Ranking nanobody variants against a dihydrofolate reductase

This site on dihydrofolate reductase from Verrucomicrobiota poses a mixed chemical problem. Its helices and loops put greasy side chains right beside acidic and basic ones, so a binder has to cover nonpolar surface without burying charges that have no partner. The binder here is a 123-residue nanobody (VHH).

Target sequence: MKKPINLAVACSENRVIARDGMTPWRIPEDLEHFHRLTAGQSVILGRLCYEIWPRVSLDGRTPIVITQNRALAKPGVHIAADVAEALAIAHSLPGEIMVCGGQRIYEELIDAADRIYLTIVHVEIPGDRFFPEWRHLSWRESERRTSQDAHYRYTFSTLDRVRT

Starting nanobody: EVQLLESGGGEVQPGGSLRLSCAASGFTFSYSILSWYRQAPGKQREWVSTIFWLGRAWYAESVKGRFTISRDNAKNTLYLQMSSLRAEDTAVYYCAKAKEGGFAFYEENFDYWGQGTLVTVKP

Backbone model:
Amino acid sequence: MKKPINLAVACSENRVIARDGMTPWRIPEDLEHFHRLTAGQSVILGRLCYEIWPRVSLDGRTPIVITQNRALAKPGVHIAADVAEALAIAHSLPGEIMVCGGQRIYEELIDAADRIYLTIVHVEIPGDRFFPEWRHLSWRESERRTSQDAHYRYTFSTLDRVRT
Amino acid sequence: EVQLLESGGGEVQPGGSLRLSCAASGFTFSYSILSWYRQAPGKQREWVSTIFWLGRAWYAESVKGRFTISRDNAKNTLYLQMSSLRAEDTAVYYCAKAKEGGFAFYEENFDYWGQGTLVTVKP
């Protein structure tokens, strides 16, 4: 009955996910990976992440936007006041639960997460938004693939939560 | 075909105001992320401002408090209201449309650019 909670994130070695409201890199392979992971799924995201992803409803995604602004509701887009309401909505919908940020939402859900689809971009850079530390929790790496383009090296990992 | 056409440039005295317009066609304007860039003679093109599809706006530090970016989705038009203009604001101003799915403000994140409109602030 209870759906697993999946986080999907790309961050730097120093856990940066954003600077000035945007991703500090452009990695087409990671964008494609992210779009494949989220296609057909319920997508939980904050208002700022929604503002930079205008086509989130494409590819069968059902966005659940955490915001106090209910006027953003429209067919195919759900509004939740908080993480608890967002999860309740996501459990009532088809597909898996994909949490796509930003920082506050990752922070609220890291302890509850059953899986992280993690991209590490192998740089250290300045930023103003971060993915929370995860390595103090128990994870099993079920998939790992390193890749690169002309500008960056990066590793895709799937981390499955180990609970005792 | 995507087209972006800037207008509204001209000569102005220091402290004056201008409103630039960018008429857009060939894409779904209401879901676009749009920016203004400028290029002074002999300088690299620099970012000025970005407006997201729901109206959130970002500004370069050099123009904060003096410039206001806005959009009119009914007219498919992007605007830049410039006030308190200074000599260093003299440049060709370009509007640009972000690539779908891009999150960065870098020039490679923009796939279409207008031809530019010249703003000259007299010394």

The structures and binding effects described here may be plausible, but all are predicted and none is measured. Each trial makes its swaps on the best design so far and is compared with it. Numbering runs sequentially along each chain and follows no antibody scheme.

Trial 1 makes the swap W58F in CDR2. The starting design has no reliable pose, so the tryptophan has no assignable partners. The variant is about as likely to bind, by the model, and the start is kept. With the smaller ring, the placement remains uncertain.

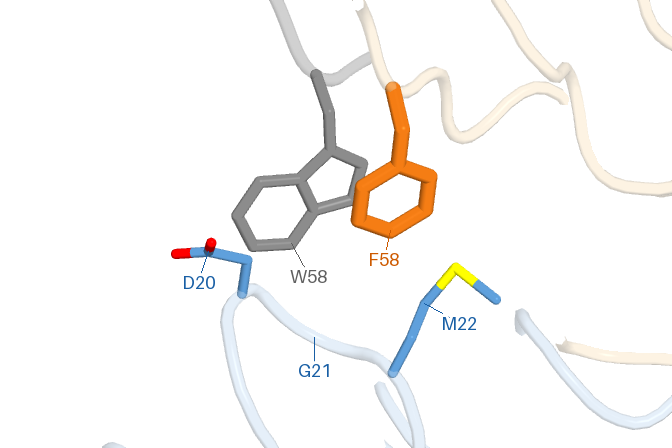
W58F with target D20, G21 and M22, showing the old side chain in gray, the new one in orange and target residues in blue. Only one of the repeated predictions is pictured each time, with dashes for its possible hydrogen bonds; the description keeps to bonds found in a majority of the models.

Trial 2 is Y31W/L54N, which enlarges a CDR1 aromatic and makes a CDR2 leucine polar. Neither old residue has known contacts. The result is a poorer predicted binder and is dropped. It has no settled pose, and the effects of the two swaps cannot be separated.

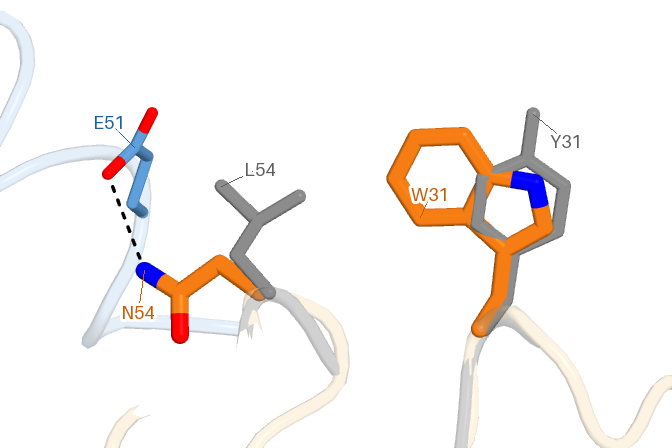
Y31W/L54N with target E51, the old binder laid onto the new pose.

In trial 3, E100W replaces a CDR3 acid, its partners likewise unknown, with a bulky indole. This is expected to be a weaker binder than the start. No dependable interface emerges to say why.

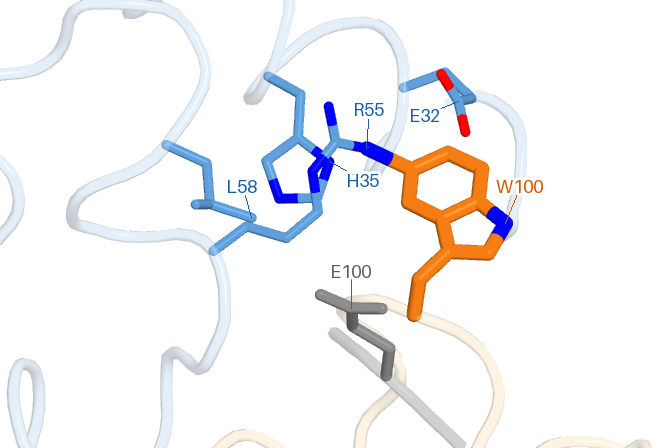
E100W with target E32, H35, R55 and L58.

Trial 4, W53Y, exchanges an unplaced CDR2 tryptophan for a smaller aromatic. By the model, the variant is less likely to bind. It too lacks a trustworthy pose, so a preference for the indole is only a guess.

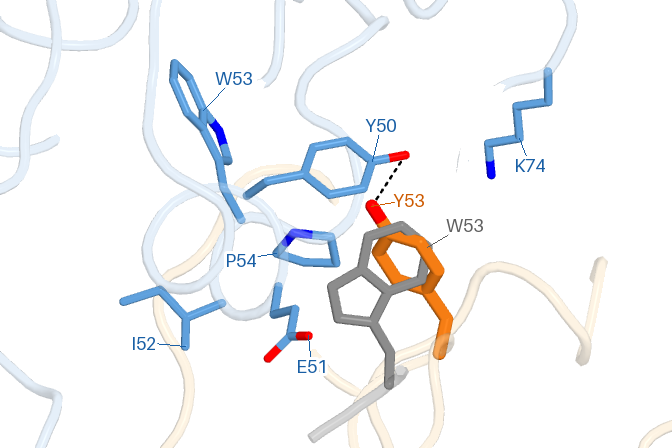
The binder's W53Y with target Y50, E51, I52, W53, P54 and K74.

Trial 5 uses Y106G to remove an entire CDR3 side chain whose contacts are undefined. The design is neither a better nor a poorer predicted binder, and the tyrosine stays. Since neither version docks convincingly, the tie says little about what this ring could do in a formed interface.

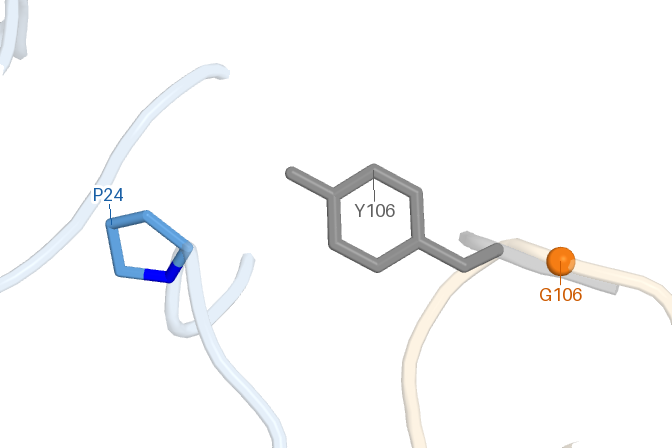
Y106G with target P24.

Trial 6, G102R, puts a long cation in place of a CDR3 glycine with no established contacts. A weaker binder is expected. The loop may need glycine's flexibility, but there is no firm pose to check that against.

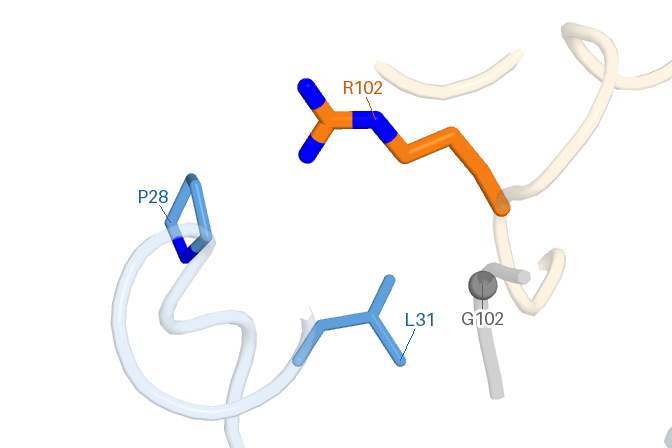
G102R with target P28 and L31.

Trial 7 is L54R, putting a charge where the CDR2 leucine still has no identifiable partners. It gives a poorer predicted binder, so the start remains the best design so far. The placement is again too doubtful to explain the loss.

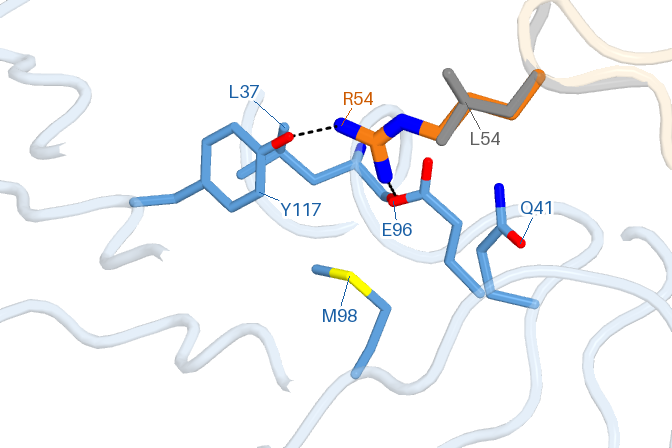
L54R with target L37, Q41, E96, M98 and Y117, the old binder laid onto the new pose.

Trial 8, A104Y, grows a CDR3 alanine with no assignable contacts into a tyrosine. The variant is a better predicted binder, and the swap is carried forward. There is now a credible pose, with the binder's Y104 resting against target M22. Aromatic rings pair well with methionine's polarizable side chain, and the added surface plausibly helps anchor the loop.

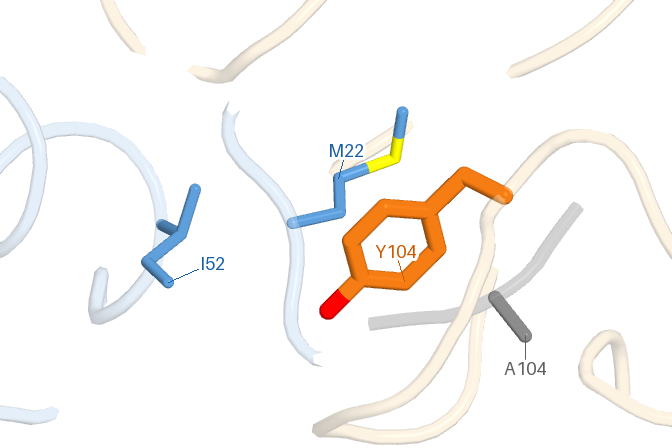
A104Y with target M22 and I52, the old binder laid onto the new pose.

Trial 9 is W53I/E100Y. The binder's W53 lies against target Y50, E51 and P54 and hydrogen bonds to the backbone of the first two. Its E100 hydrogen bonds to target H35 and makes a backbone hydrogen bond with target R26. The double swap is far less likely to bind, by the model, and is discarded. The defined pose disappears. Isoleucine has neither the indole's flat face nor its NH donor, which could explain this, although the trial does not isolate either swap.

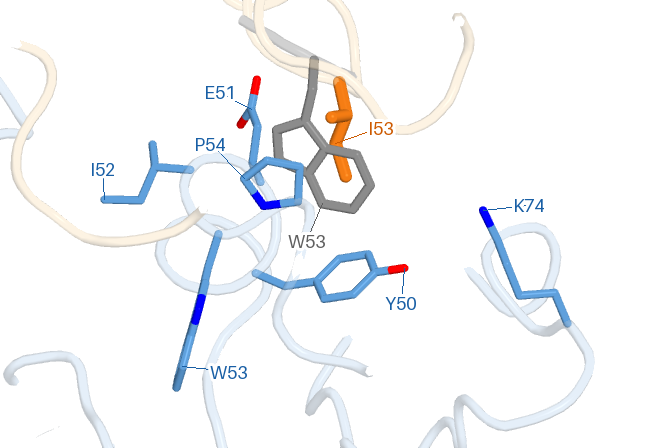
The binder's W53I with target Y50, E51, I52, W53, P54 and K74.

Trial 10, Y31N, shortens a CDR1 tyrosine that only grazes target P54 and K74. This is expected to be a much weaker binder, and it can no longer be placed reliably. Such light contacts do not account for so large a loss. The ring might also support the binder's own loops.

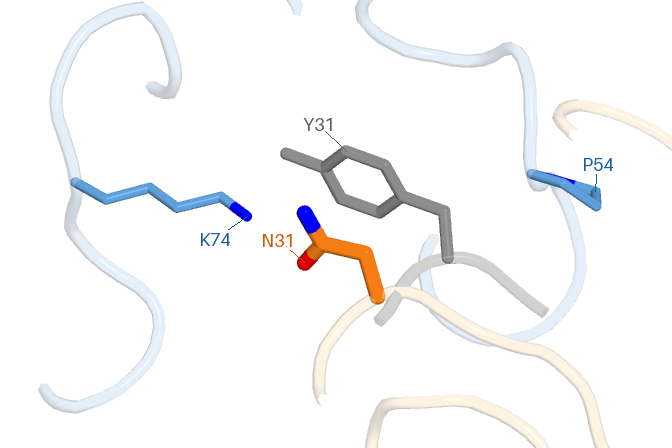
Y31N with target P54 and K74.

Trial 11 combines F52S/E108Q. In CDR2, F52 presses on target M22 and I52, while E108 in CDR3 has no lasting target contact. The pair makes a better predicted binder, and both swaps join A104Y in the best design so far.

The pose shifts. The binder's S52 sits against target E51 and hydrogen bonds to it, and its Q108 brushes target R26 and Y152. Binder I33 now meets target I52, and binder Y106 meets target P24. Binder R56 trades its salt bridge with target E51 for simple packing, binder E100 loses its backbone bond to target R26, and binder F103 leaves target M22. The small serine may let CDR2 settle differently while giving the acid a partner, but the gain belongs to the two swaps together.

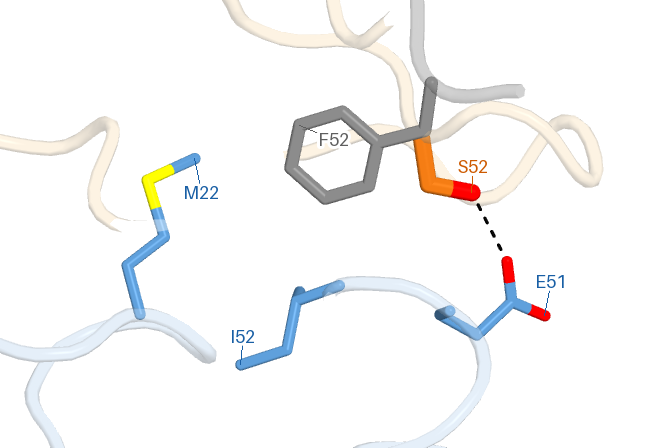
F52S with target M22, E51 and I52.

In trial 12, I33K puts lysine in place of a CDR1 isoleucine that nestles against target I52 and P54. The outcome is a far poorer predicted binder, with no dependable pose. The likely cause is the cost of pushing a charged amine onto a nonpolar patch.

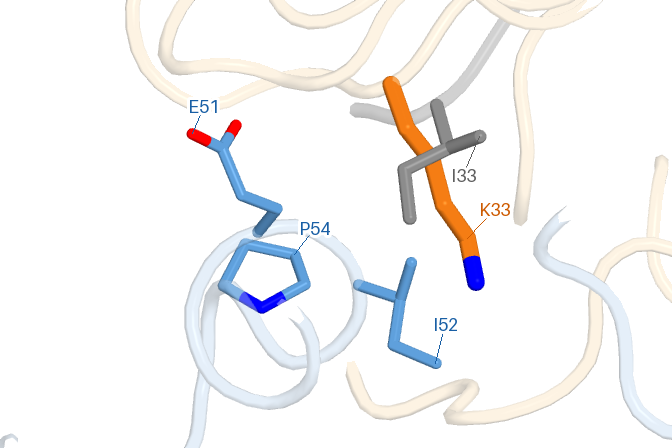
I33K with target E51, I52 and P54.

Trial 13, L54F, changes the CDR2 leucine that now leans on target Y50 and E51. By the model, this design is much less likely to bind, and its placement becomes uncertain. Both residues are hydrophobic, so shape is the probable issue: a rigid ring may not fit where a branched chain does.

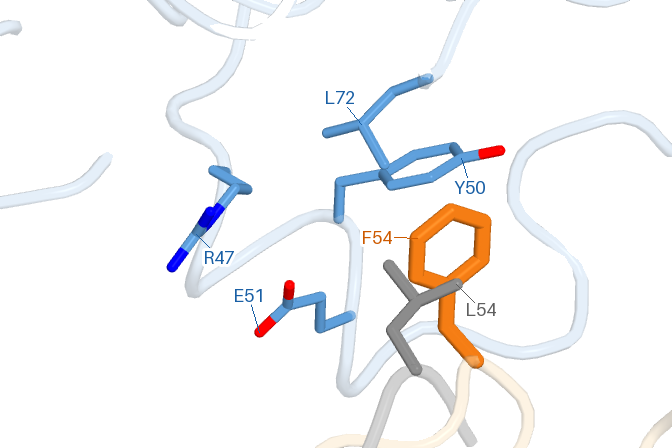
L54F with target R47, Y50, E51 and L72.

Trial 14 makes E100Y alone, removing a glutamate that at this stage forms a salt bridge with target R55. The variant is expected to be about as strong a binder, and the swap is not kept. The tyrosine finds no steady partner. Around target R26, however, binder N109 gains a backbone hydrogen bond, binder D111 gains a salt bridge, and the like-charged binder K99 moves out of contact. These changes may offset the lost bridge. The tie also points toward W53I as the trouble in trial 9, though the background differs.

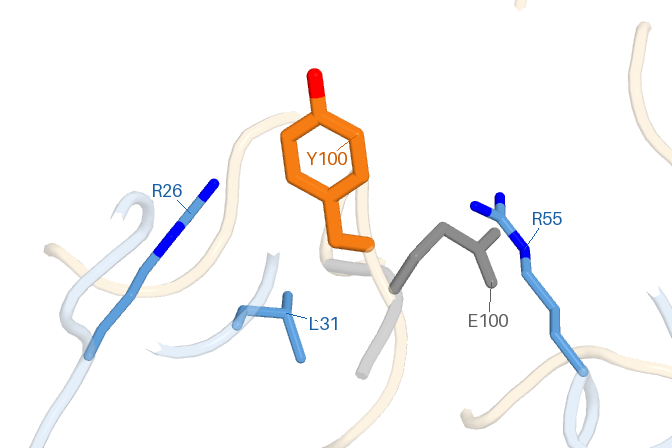
E100Y with target R26, L31 and R55.

Trial 15 is L54R/R56P, both in CDR2. The leucine contacts target Y50 and E51, and the arginine lies along target L48 and E51. A much weaker binder is expected, and no convincing pose survives. Arginine at binder position 54 was already unfavorable alone in the starting design, and proline could distort the loop, so either or both may be responsible.

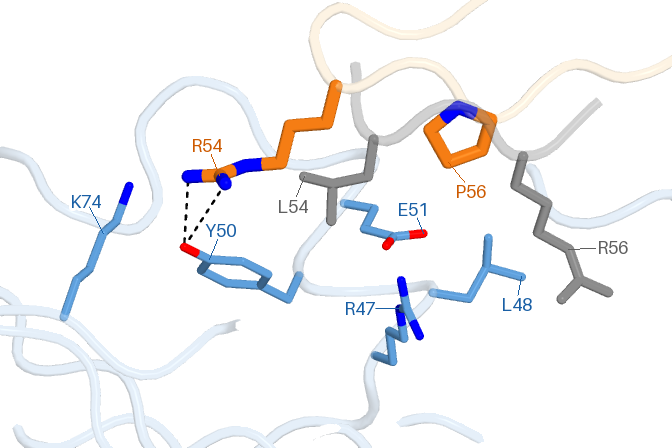
L54R/R56P with target R47, L48, Y50, E51 and K74.

Trial 16, T50S, trims a methyl group from a CDR2 threonine that touches target M22. The design is about equally likely to bind, by the model, so threonine stays. Serine gives up the methionine contact, while binder Y31 gains a hydrogen bond to target K74. Either the lost contact matters little or the new bond compensates.

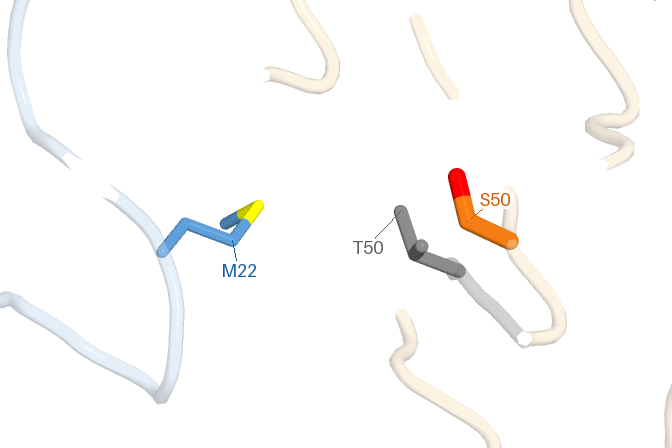
T50S with target M22.

Trial 17 puts two phenylalanines into CDR2 with R56F/W58F. The arginine rests on target L48 and E51. The tryptophan covers target D20, M22 and L48 and hydrogen bonds to the D20 backbone. This is a poorer predicted binder and is set aside. The binder's F56 contacts target R47, L48 and E51, while its F58 reaches only target D20 and G21, without the hydrogen bond. Losing the indole's donor and reach is a reasonable explanation, but W58F alone was neutral in the unposed start, and the missing arginine may matter too.

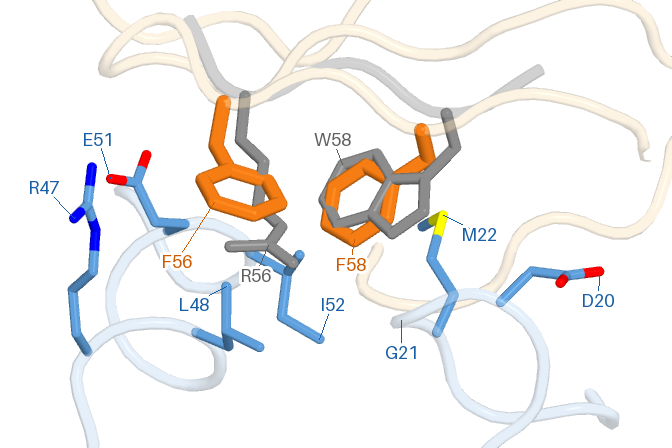
R56F/W58F with target D20, G21, M22, R47, L48, E51 and I52.

Trial 18, N109D, converts a CDR3 amide lying against target R26 into an acid of nearly the same shape. The variant is a far better predicted binder, and the swap is kept. The binder's D109 preserves the packing and adds a salt bridge to that arginine. Elsewhere, binder L54 reaches target R47, and binder R56 gains a salt bridge with target D20 and a backbone hydrogen bond with target E51. Binder R56 and W58 both leave target L48, and binder K99 stops packing against target R26, though it stays near. Charge pairing without added bulk probably drives the gain, perhaps helped by the CDR2 adjustments.

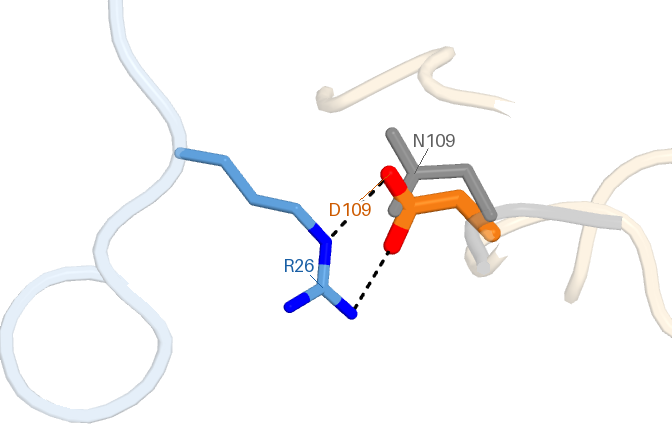
N109D with target R26, the old binder laid onto the new pose.

The best design overall carries F52S/A104Y/E108Q/N109D. It is expected to be a much stronger binder than the start, and its interface is confidently predicted.

Its sequence: EVQLLESGGGEVQPGGSLRLSCAASGFTFSYSILSWYRQAPGKQREWVSTISWLGRAWYAESVKGRFTISRDNAKNTLYLQMSSLRAEDTAVYYCAKAKEGGFYFYEQDFDYWGQGTLVTVKP

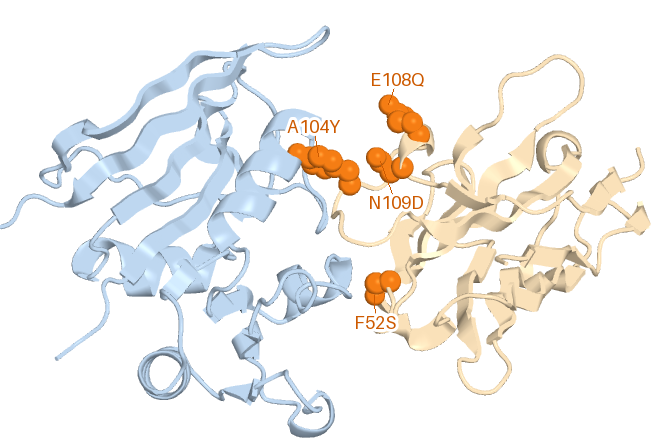
The whole final complex, with the target in pale blue, the binder in pale orange and the side chains that differ from the start as orange spheres.

For this target, the predictions favor an aromatic CDR3 with an acid beside target R26. The clearest evidence is for tyrosine at binder position 104 and aspartate at 109, each of which helps as a single swap. In the final pose, that tyrosine has moved from target M22 to target T23, W25, R26, I27 and L31, and it hydrogen bonds to the I27 backbone. The binder's F103 and F105, neither of them varied, cover nearby hydrophobic surface including target I52, while its Y106 and Q108 also contact target R26.

In the binder's other loops, the predictions favor tryptophans at 53 and 58, which both pack and bond to target backbone, and branched aliphatic residues at 33 and 54. They also favor keeping tyrosine at 31 and arginine at 56, the latter paired with target D20. Serine at binder position 52 suits target E51, though it is tested only alongside E108Q. Binder positions 50 and 100 look more forgiving, accepting serine and tyrosine respectively, although tryptophan at 100 fares poorly in the start.

By the model, the things to avoid in the binder are a positive charge at 33, 54 or 102, a phenyl ring at 54, a short amide at 31, and replacing the indole at 53.